# Editing a minibinder against a nucleotidyltransferase domain

The starting design is a 94-residue minibinder that rests two helices against its target, a polymerase beta nucleotidyltransferase domain-containing protein from Mycobacteriales. Every structure and binding outcome here is computed rather than measured.

Target sequence: MFFGEPFGGLIPGAQGAVLRILLRTGAPLTGRQVQKLTDGDHSLTAVQAALKTLIAMGLVETMPAGRATLHTLNADHIAVPALRELMDPRELLRQVVHGAVSADPDVVTVVLFGSAARGQALRGSDVDIAVLVADGVTWDGKADLQAAVEHRFGATCDTLVFGVAEFDELAESGSEPVVLDIVRDRFVLYGAPISRHTVRRARGLEDDPSRAP

Starting design: GVTLRQLMNFLKYVEIIQEEEEDDDGDDDDEEEREEKVVIIEVVFKKNKDSIDSDDAEEIQEAIEELRENHHNREKYKEVLHRLYRLLRRILFR

The two are predicted to dock like this:
């Protein structure tokens, strides 16, 4: 799966982009309004062709409104529940991580960071995961978690492991740039969120001119 | 058909969120586009008018007429849009 693409790239191009917009918004939209919501990723011609195909599949319905044609998702279409589950790969990753670590009391927090967390992953990008474990623990689950993610998504996974106190200290000092990236990008996959104090302190360091983005 | 819930989502994603993003390209601030959006709102409301309480329908109709009367005035149009959005939310989540 490609973490930066609608439906993990399983529905490629304008068709996936259009479907995600209609699923996400639940709004009746003209083709031009759909195209604007793609944020310049697709031409109006590509969006209109995608809408035509989705209408032919019965996933999209139309209604005239003056000179405009409104497009709506057919919420009763048999594929819609499955499409909602597949729409964002990061939600699927949350389920896999939860299944892998929920029986391990030493795992406090798991977060996704980097381009996948931002929804900006290019094809072939790593899935970057940080695991925060209880202080004083040698955690043996790293290889198994990494292998499970790689197998279930067909992606390369890079896993970093920290003690909770170690992580908080590194974030507050700003001594590890990757820790600041983790705080900035954080998409919580499992457990407790990173503390509000640590987040506020790390964001202060990101705004420091000596540490320009 | 398009429902009143879908109309509320239209206002949210086409009118209110785009306005808050402060987009200066002019497409959403175009008087002609505001007129088109009022027509969309009217058509969807008329198809759903009989499914709601008559007092609520009257309030929505008055707001739509005020939108049409003020589509030349960007600031007034925005005020009426936010009022219409809140009215739809109240009716749908009552």
């Amino acid at each position: 799966m490609f973490f930066g693409e609608p439906f993990g790239g399983l529905i490629p191009g304008a068709q996936g982009a259009v479907l995600r917009i209609l699923l996400r918004t639940g709004a009746p939209l003209t083709g031009r309004q759909v195209q604007k919501l793609t944020d310049g990723d697709h031409s109006l011609t590509a969006v209109q062709a995608a809408l035509k195909t989705l209408i032919a599949m019965g996933l999209v319905e139309t209604m005239p409104a003056g000179r405009a044609t409104l497009h709506t998702l057919n919420a009763d279409h048999i594929a819609v529940p499955a499409l909602r589950e597949l729409m964002d790969p990061r939600e699927l990753l949350r389920q896999v991580v939860h299944g892998a670590v929920s029986a391990d009391p030493d795992v406090v927090t798991v977060v996704l960071f980097g381009s996948a967390a931002r929804g900006q992953a290019l094809r072939g990008s790593d899935v970057d995961i940080a695991v925060l474990v209880a202080d004083g623990v040698t955690w043996d689950g790293k290889a198994d978690l990494q292998a499970a993610v790689e197998h279930r998504f067909g992606a390369t996974c890079d896993t970093l492991v920290f003690g909770v106190a170690e992580f908080d200290e590194l974030a507050e000092s700003g001594s590890e740039p990757v820790v600041l990236d983790i705080v900035r990008d954080r998409f919580v996959l499992y457990g407790a969120p990173i503390s509000r104090h640590t987040v506020r302190r790390a964001r202060g360091l990101e705004d420091d001119p000596s540490r320009a983005p | 058909g398009v429902t009143l819930r879908q109309l509320m989502n239209f206002l949210k994603y086409v009118e209110i969120i785009q306005e808050e993003e402060e987009d200066d390209d002019g497409d959403d601030d175009d008087e002609e586009e505001r007129e088109e959006k009022v027509v969309i709102i009217e058509v969807v409301f008329k198809k759903n008018k009989d499914s709601i309480d008559s007092d609520d329908a009257e309030e929505i109709q008055e707001a739509i007429e005020e939108l049409r009367e003020n589509h030349h005035n960007r600031e007034k149009y925005k005020e009426v849009l936010h009022r219409l959005y809140r009215l739809l939310r109240r009716i749908l989540f009552r």

The binder's V2, Q6 and F10 gather around target P28, while its N9 hydrogen-bonds to the backbone of target T25 and G26. Helix 2 lies against target M63, A65 and L70. Each round edits the parent sequence, meaning the best design so far.

## Round 1

Problem: V2F enlarges a loop residue touching target P28 and M63; Q6A trims a helix 1 residue on P28. Is predicted binding better or worse?

Solution: Better, and both edits enter the parent sequence. F2 adds target E61, T62, L70, H71 and T72, while A6 retains P28. The ring plausibly fills space that valine cannot, though neither edit is tested alone.

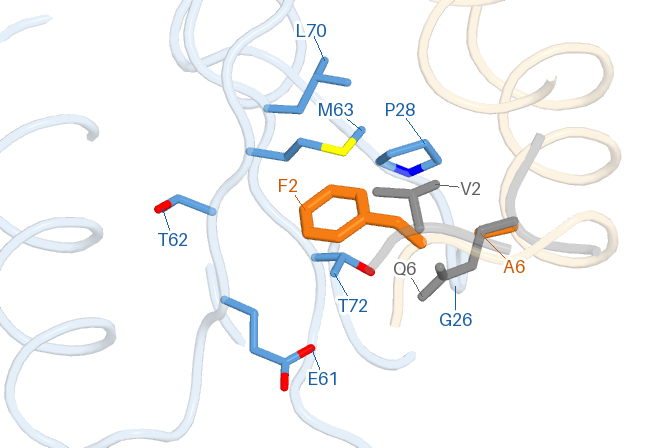
V2F and Q6A, with old side chains gray, new ones orange, and target residues including P28, M63 and L70 blue. Each close-up shows one of several predicted models, with close polar atoms joined by dashes; the description keeps to bonds found in a majority of the models.

## Round 2

Problem: Q18V changes a residue grazing target K36; D50G changes one without lasting contact. Which way does predicted affinity move?

Solution: Sharply downward, with no reliable placement on the target. The old contacts do not explain this; glycine and valine may weaken their helices.

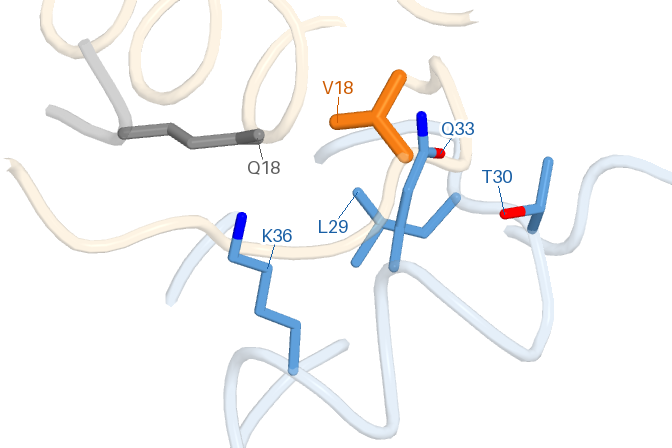
Q18V overlaid on the parent's pose, near target Q33 and K36.

## Round 3

Problem: F10M replaces a ring on target P28, and E36V an acid paired with target R32. Would they compromise the modelled hold?

Solution: Yes, severely, and the pose becomes uncertain. Losing either the ring against proline or the salt bridge could be responsible.

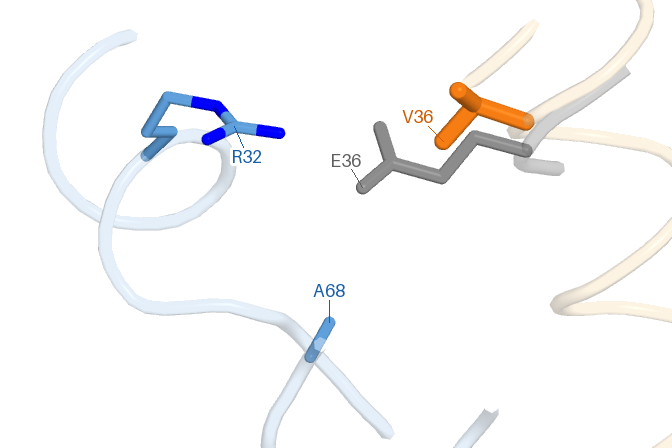
E36V overlaid on the parent's pose, near target R32 and A68.

## Round 4

Problem: Q18W enlarges a residue skimming target K36, while E22A and E36V replace acids paired with target K36 and R32. Is this a predicted gain of binding?

Solution: No, a large predicted loss, without a dependable pose. Removing two partners for the target's positive charges is a plausible cause.

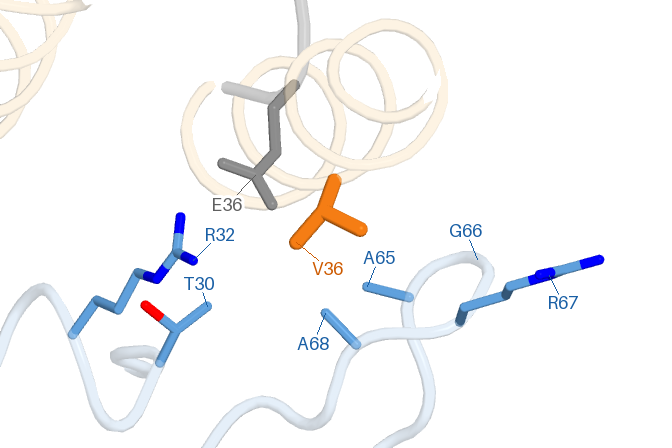
E36V beside target T30, R32 and R67.

## Round 5

Problem: N9S shortens the hydrogen-bonding partner of target T25 and G26, Y13E replaces a ring on T25, and E36D shortens the partner of target R32. Should they be avoided?

Solution: Yes, predicted binding drops steeply. S9 bonds only to target T25, E13 still touches T25, and D36 switches to target R67. New salt bridges apparently cannot offset the lost hydrogen bond and ring.

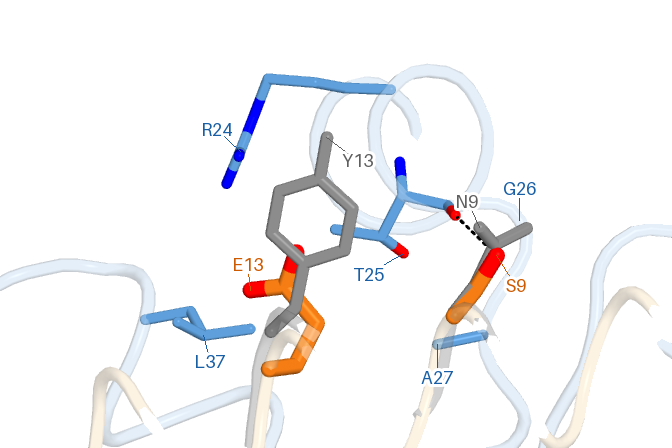
N9S and Y13E beside target T25, G26 and A27.

## Round 6

Problem: N9L replaces that same hydrogen-bonding residue, V14L enlarges one on target Q33, and E22D shortens the partner of target K36. Could they boost affinity?

Solution: No, modelled binding weakens. L9 touches target G26, but its side chain cannot hydrogen-bond, and L14 and D22 lack stable contacts. The missing polar links probably contribute.

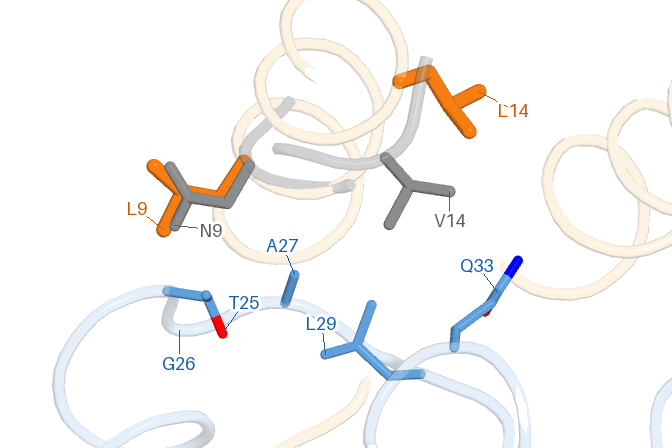
N9L and V14L near target T25, G26 and Q33.

## Round 7

Problem: Q18R alters a residue brushing target K36, and I40W one resting on target L70. Would this variant bind better or worse?

Solution: Far worse in the prediction, with no convincing pose. Tryptophan may crowd the interface, and arginine may repel the target's lysine.

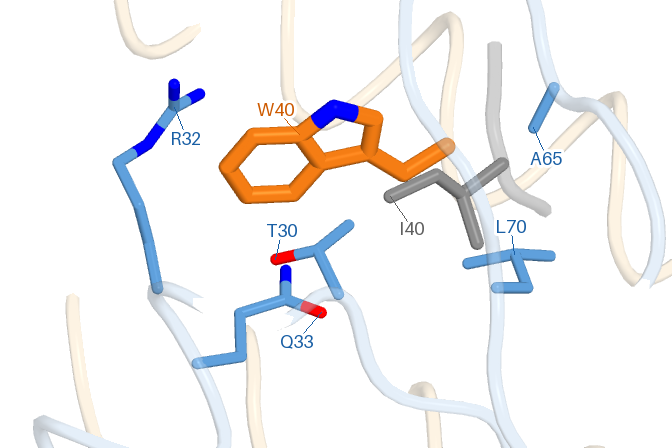
I40W overlaid on the parent's pose, near target T30, A65 and L70.

## Round 8

Problem: I40M and K47Y change helix 2 residues touching target L70 and M63, respectively. Where does affinity go?

Solution: Predicted affinity falls greatly, and the placement is unreliable. Flexible methionine may fit less snugly than branched isoleucine, though tyrosine could equally be responsible.

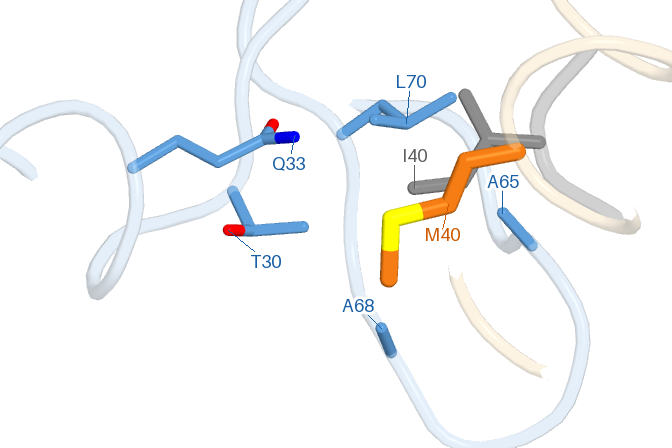
I40M among target T30, A65 and L70.

## Round 9

Problem: L7K changes a residue grazing target P28, E22F the partner of target K36, and V43L a residue on target M63 and A65. Is the hold likely to suffer?

Solution: Yes, the computed hold is much weaker, and no clear pose emerges. Lysine may disturb nonpolar packing, while phenylalanine cannot keep the salt bridge.

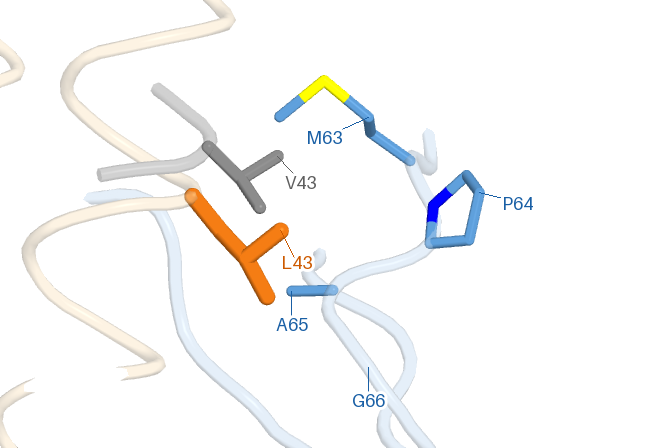
V43L overlaid on the parent's pose, near target M63 and A65.

## Round 10

Problem: A6H, Y13L and I40V alter residues on target P28, T25 and L70, respectively. Does the variant gain binding?

Solution: No, it loses predicted binding. Those contacts survive, H6 adds target T72, and L13 adds target L29 and L37. However, the binder's G1 and N9 each lose a hydrogen bond, suggesting that the extra packing comes with a poorer fit.

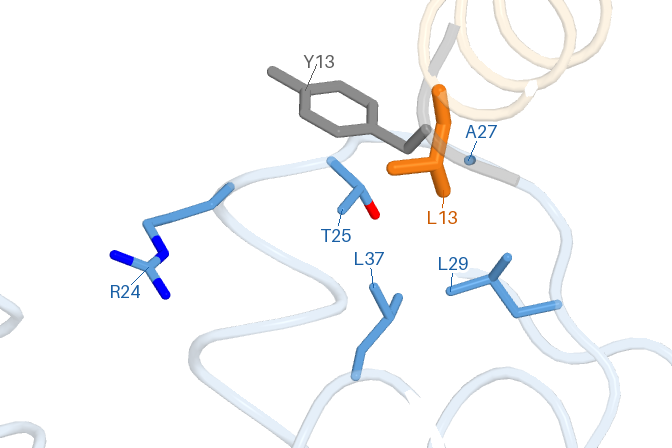
Y13L beside target T25, L29 and L37.

## Round 11

Problem: A6T, V14T and I40F replace residues touching target P28, Q33 and L70, respectively. Is this a combination to avoid?

Solution: Yes, expected binding drops heavily, leaving the pose unresolved. A ring may be too bulky at position 40, and two threonines may loosen helix 1.

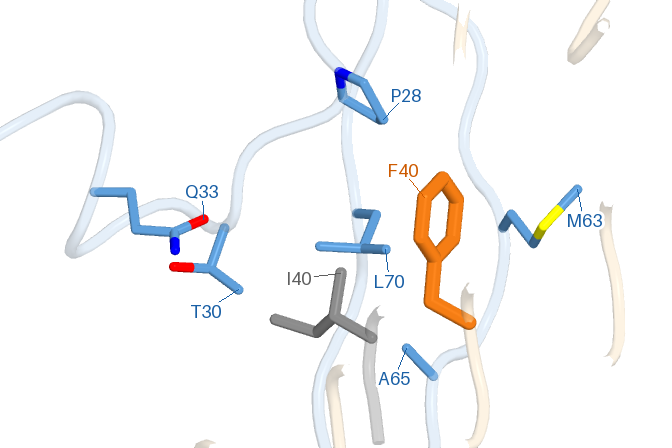
I40F among target P28, M63 and L70.

## Round 12

Problem: F2K replaces the ring spanning target P28, M63 and L70, N9R the partner of target T25 and G26, and E36D that of target R32. Could they strengthen binding?

Solution: No, predicted binding is far weaker, with no trustworthy pose. Long, charged side chains probably suit neither the nonpolar patch nor the close backbone contact.

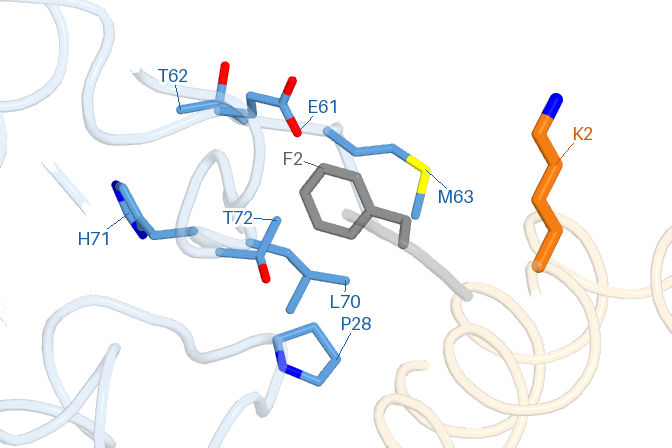
F2K overlaid on the parent's pose, near target P28, M63 and L70.

## Round 13

Problem: K37D, V39T and V44L change residues in faint contact with target Q33, with A65 and G66, and with P28, M63 and L70, respectively. Is predicted binding better or worse?

Solution: Better, and all three join the parent sequence. D37 hydrogen-bonds to target Q33, L44 settles onto target P28, M63 and L70, and T39 stays marginal. The binder's I17 gains packing, although its G1 loses hydrogen bonds. Leucine's longer reach and the new polar link probably help, but their shares cannot be separated.

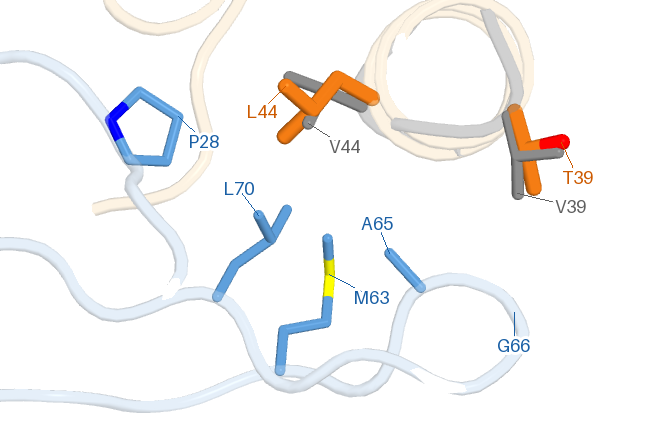
V44L and V39T near target P28, M63, A65 and L70.

## Round 14

Problem: F2H replaces the ring on target P28 and its neighbours, V43W a residue on target A65, and K47V one on target M63. Would they compromise the hold?

Solution: Yes, the modelled hold loosens. W43 spreads across target M63 through G66, but H2 and V47 disengage, and the binder's N9 and D37 lose hydrogen bonds. Those losses seem to outweigh the added surface.

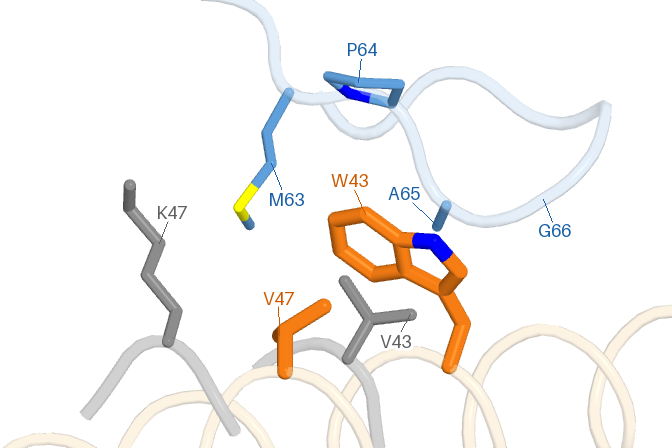
V43W and K47V beside target M63, P64 and A65.

## Round 15

Problem: Y13N, E21P and I40M change residues on target T25, K36 and L70, respectively. Should a gain of binding be expected?

Solution: No, a large loss is predicted, with no settled pose. Proline may distort the end of helix 1, asparagine offers less packing surface than tyrosine, and methionine may again fit poorly.

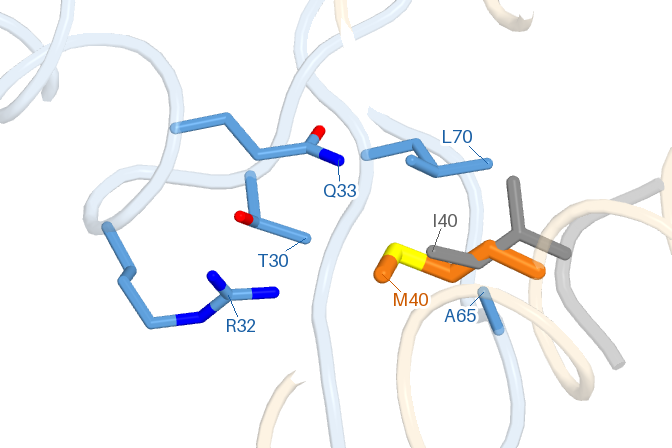
I40M near target Q33, A65 and L70.

## Round 16

Problem: D23E lengthens a loop residue without lasting contact; V43T adds a hydroxyl to a residue on target A65. Should they be avoided?

Solution: Not necessarily; predicted binding is about level, and the parent sequence stays. E23 remains uninvolved, while T43 keeps target A65, probably because threonine resembles valine in shape.

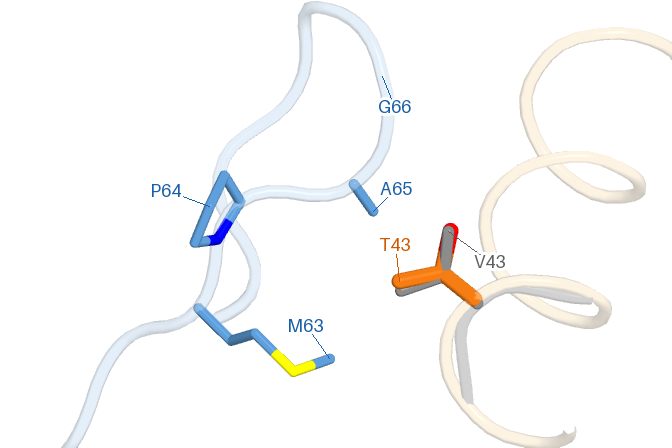
V43T beside target M63, P64 and A65.

## What the target wants

The best design carries V2F, Q6A, K37D, V39T and V44L, and is predicted to bind far better than the start, with a confidently modelled interface.

Final design: GFTLRALMNFLKYVEIIQEEEEDDDGDDDDEEEREEDVTIIEVLFKKNKDSIDSDDAEEIQEAIEELRENHHNREKYKEVLHRLYRLLRRILFR

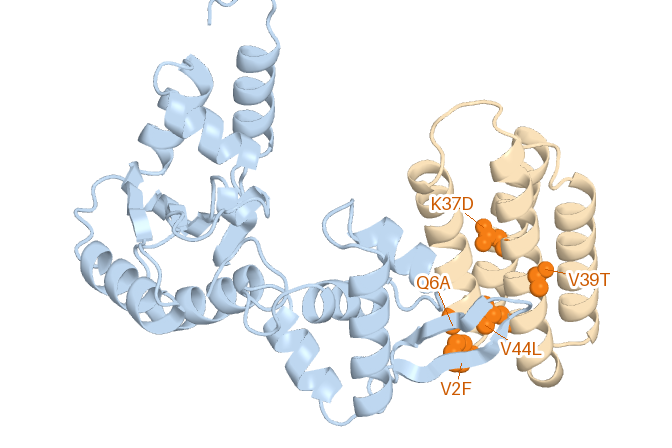
The final complex, with the target pale blue, the binder pale orange and changed side chains as orange spheres.

Because edits always come in groups, preferences at single positions are inferences. The predictions favor nonpolar cover over target P28, M63 and L70, supplied by the binder's aromatic F2 and F10, small A6, and branched I40 and L44. Around that patch, they favor an amide at binder position 9 for the target's backbone, a ring at 13 for target T25, and a hydrogen-bond acceptor at 37 for target Q33. Binder position 43 accepts compact valine or threonine.

The predictions disfavor combinations that replace the binder's F2, N9 or Y13, resize or reshape its I40, or put glycine or proline in its helices. They also favor keeping its E22 and E36, although the salt bridges these make earlier are absent from the final interface.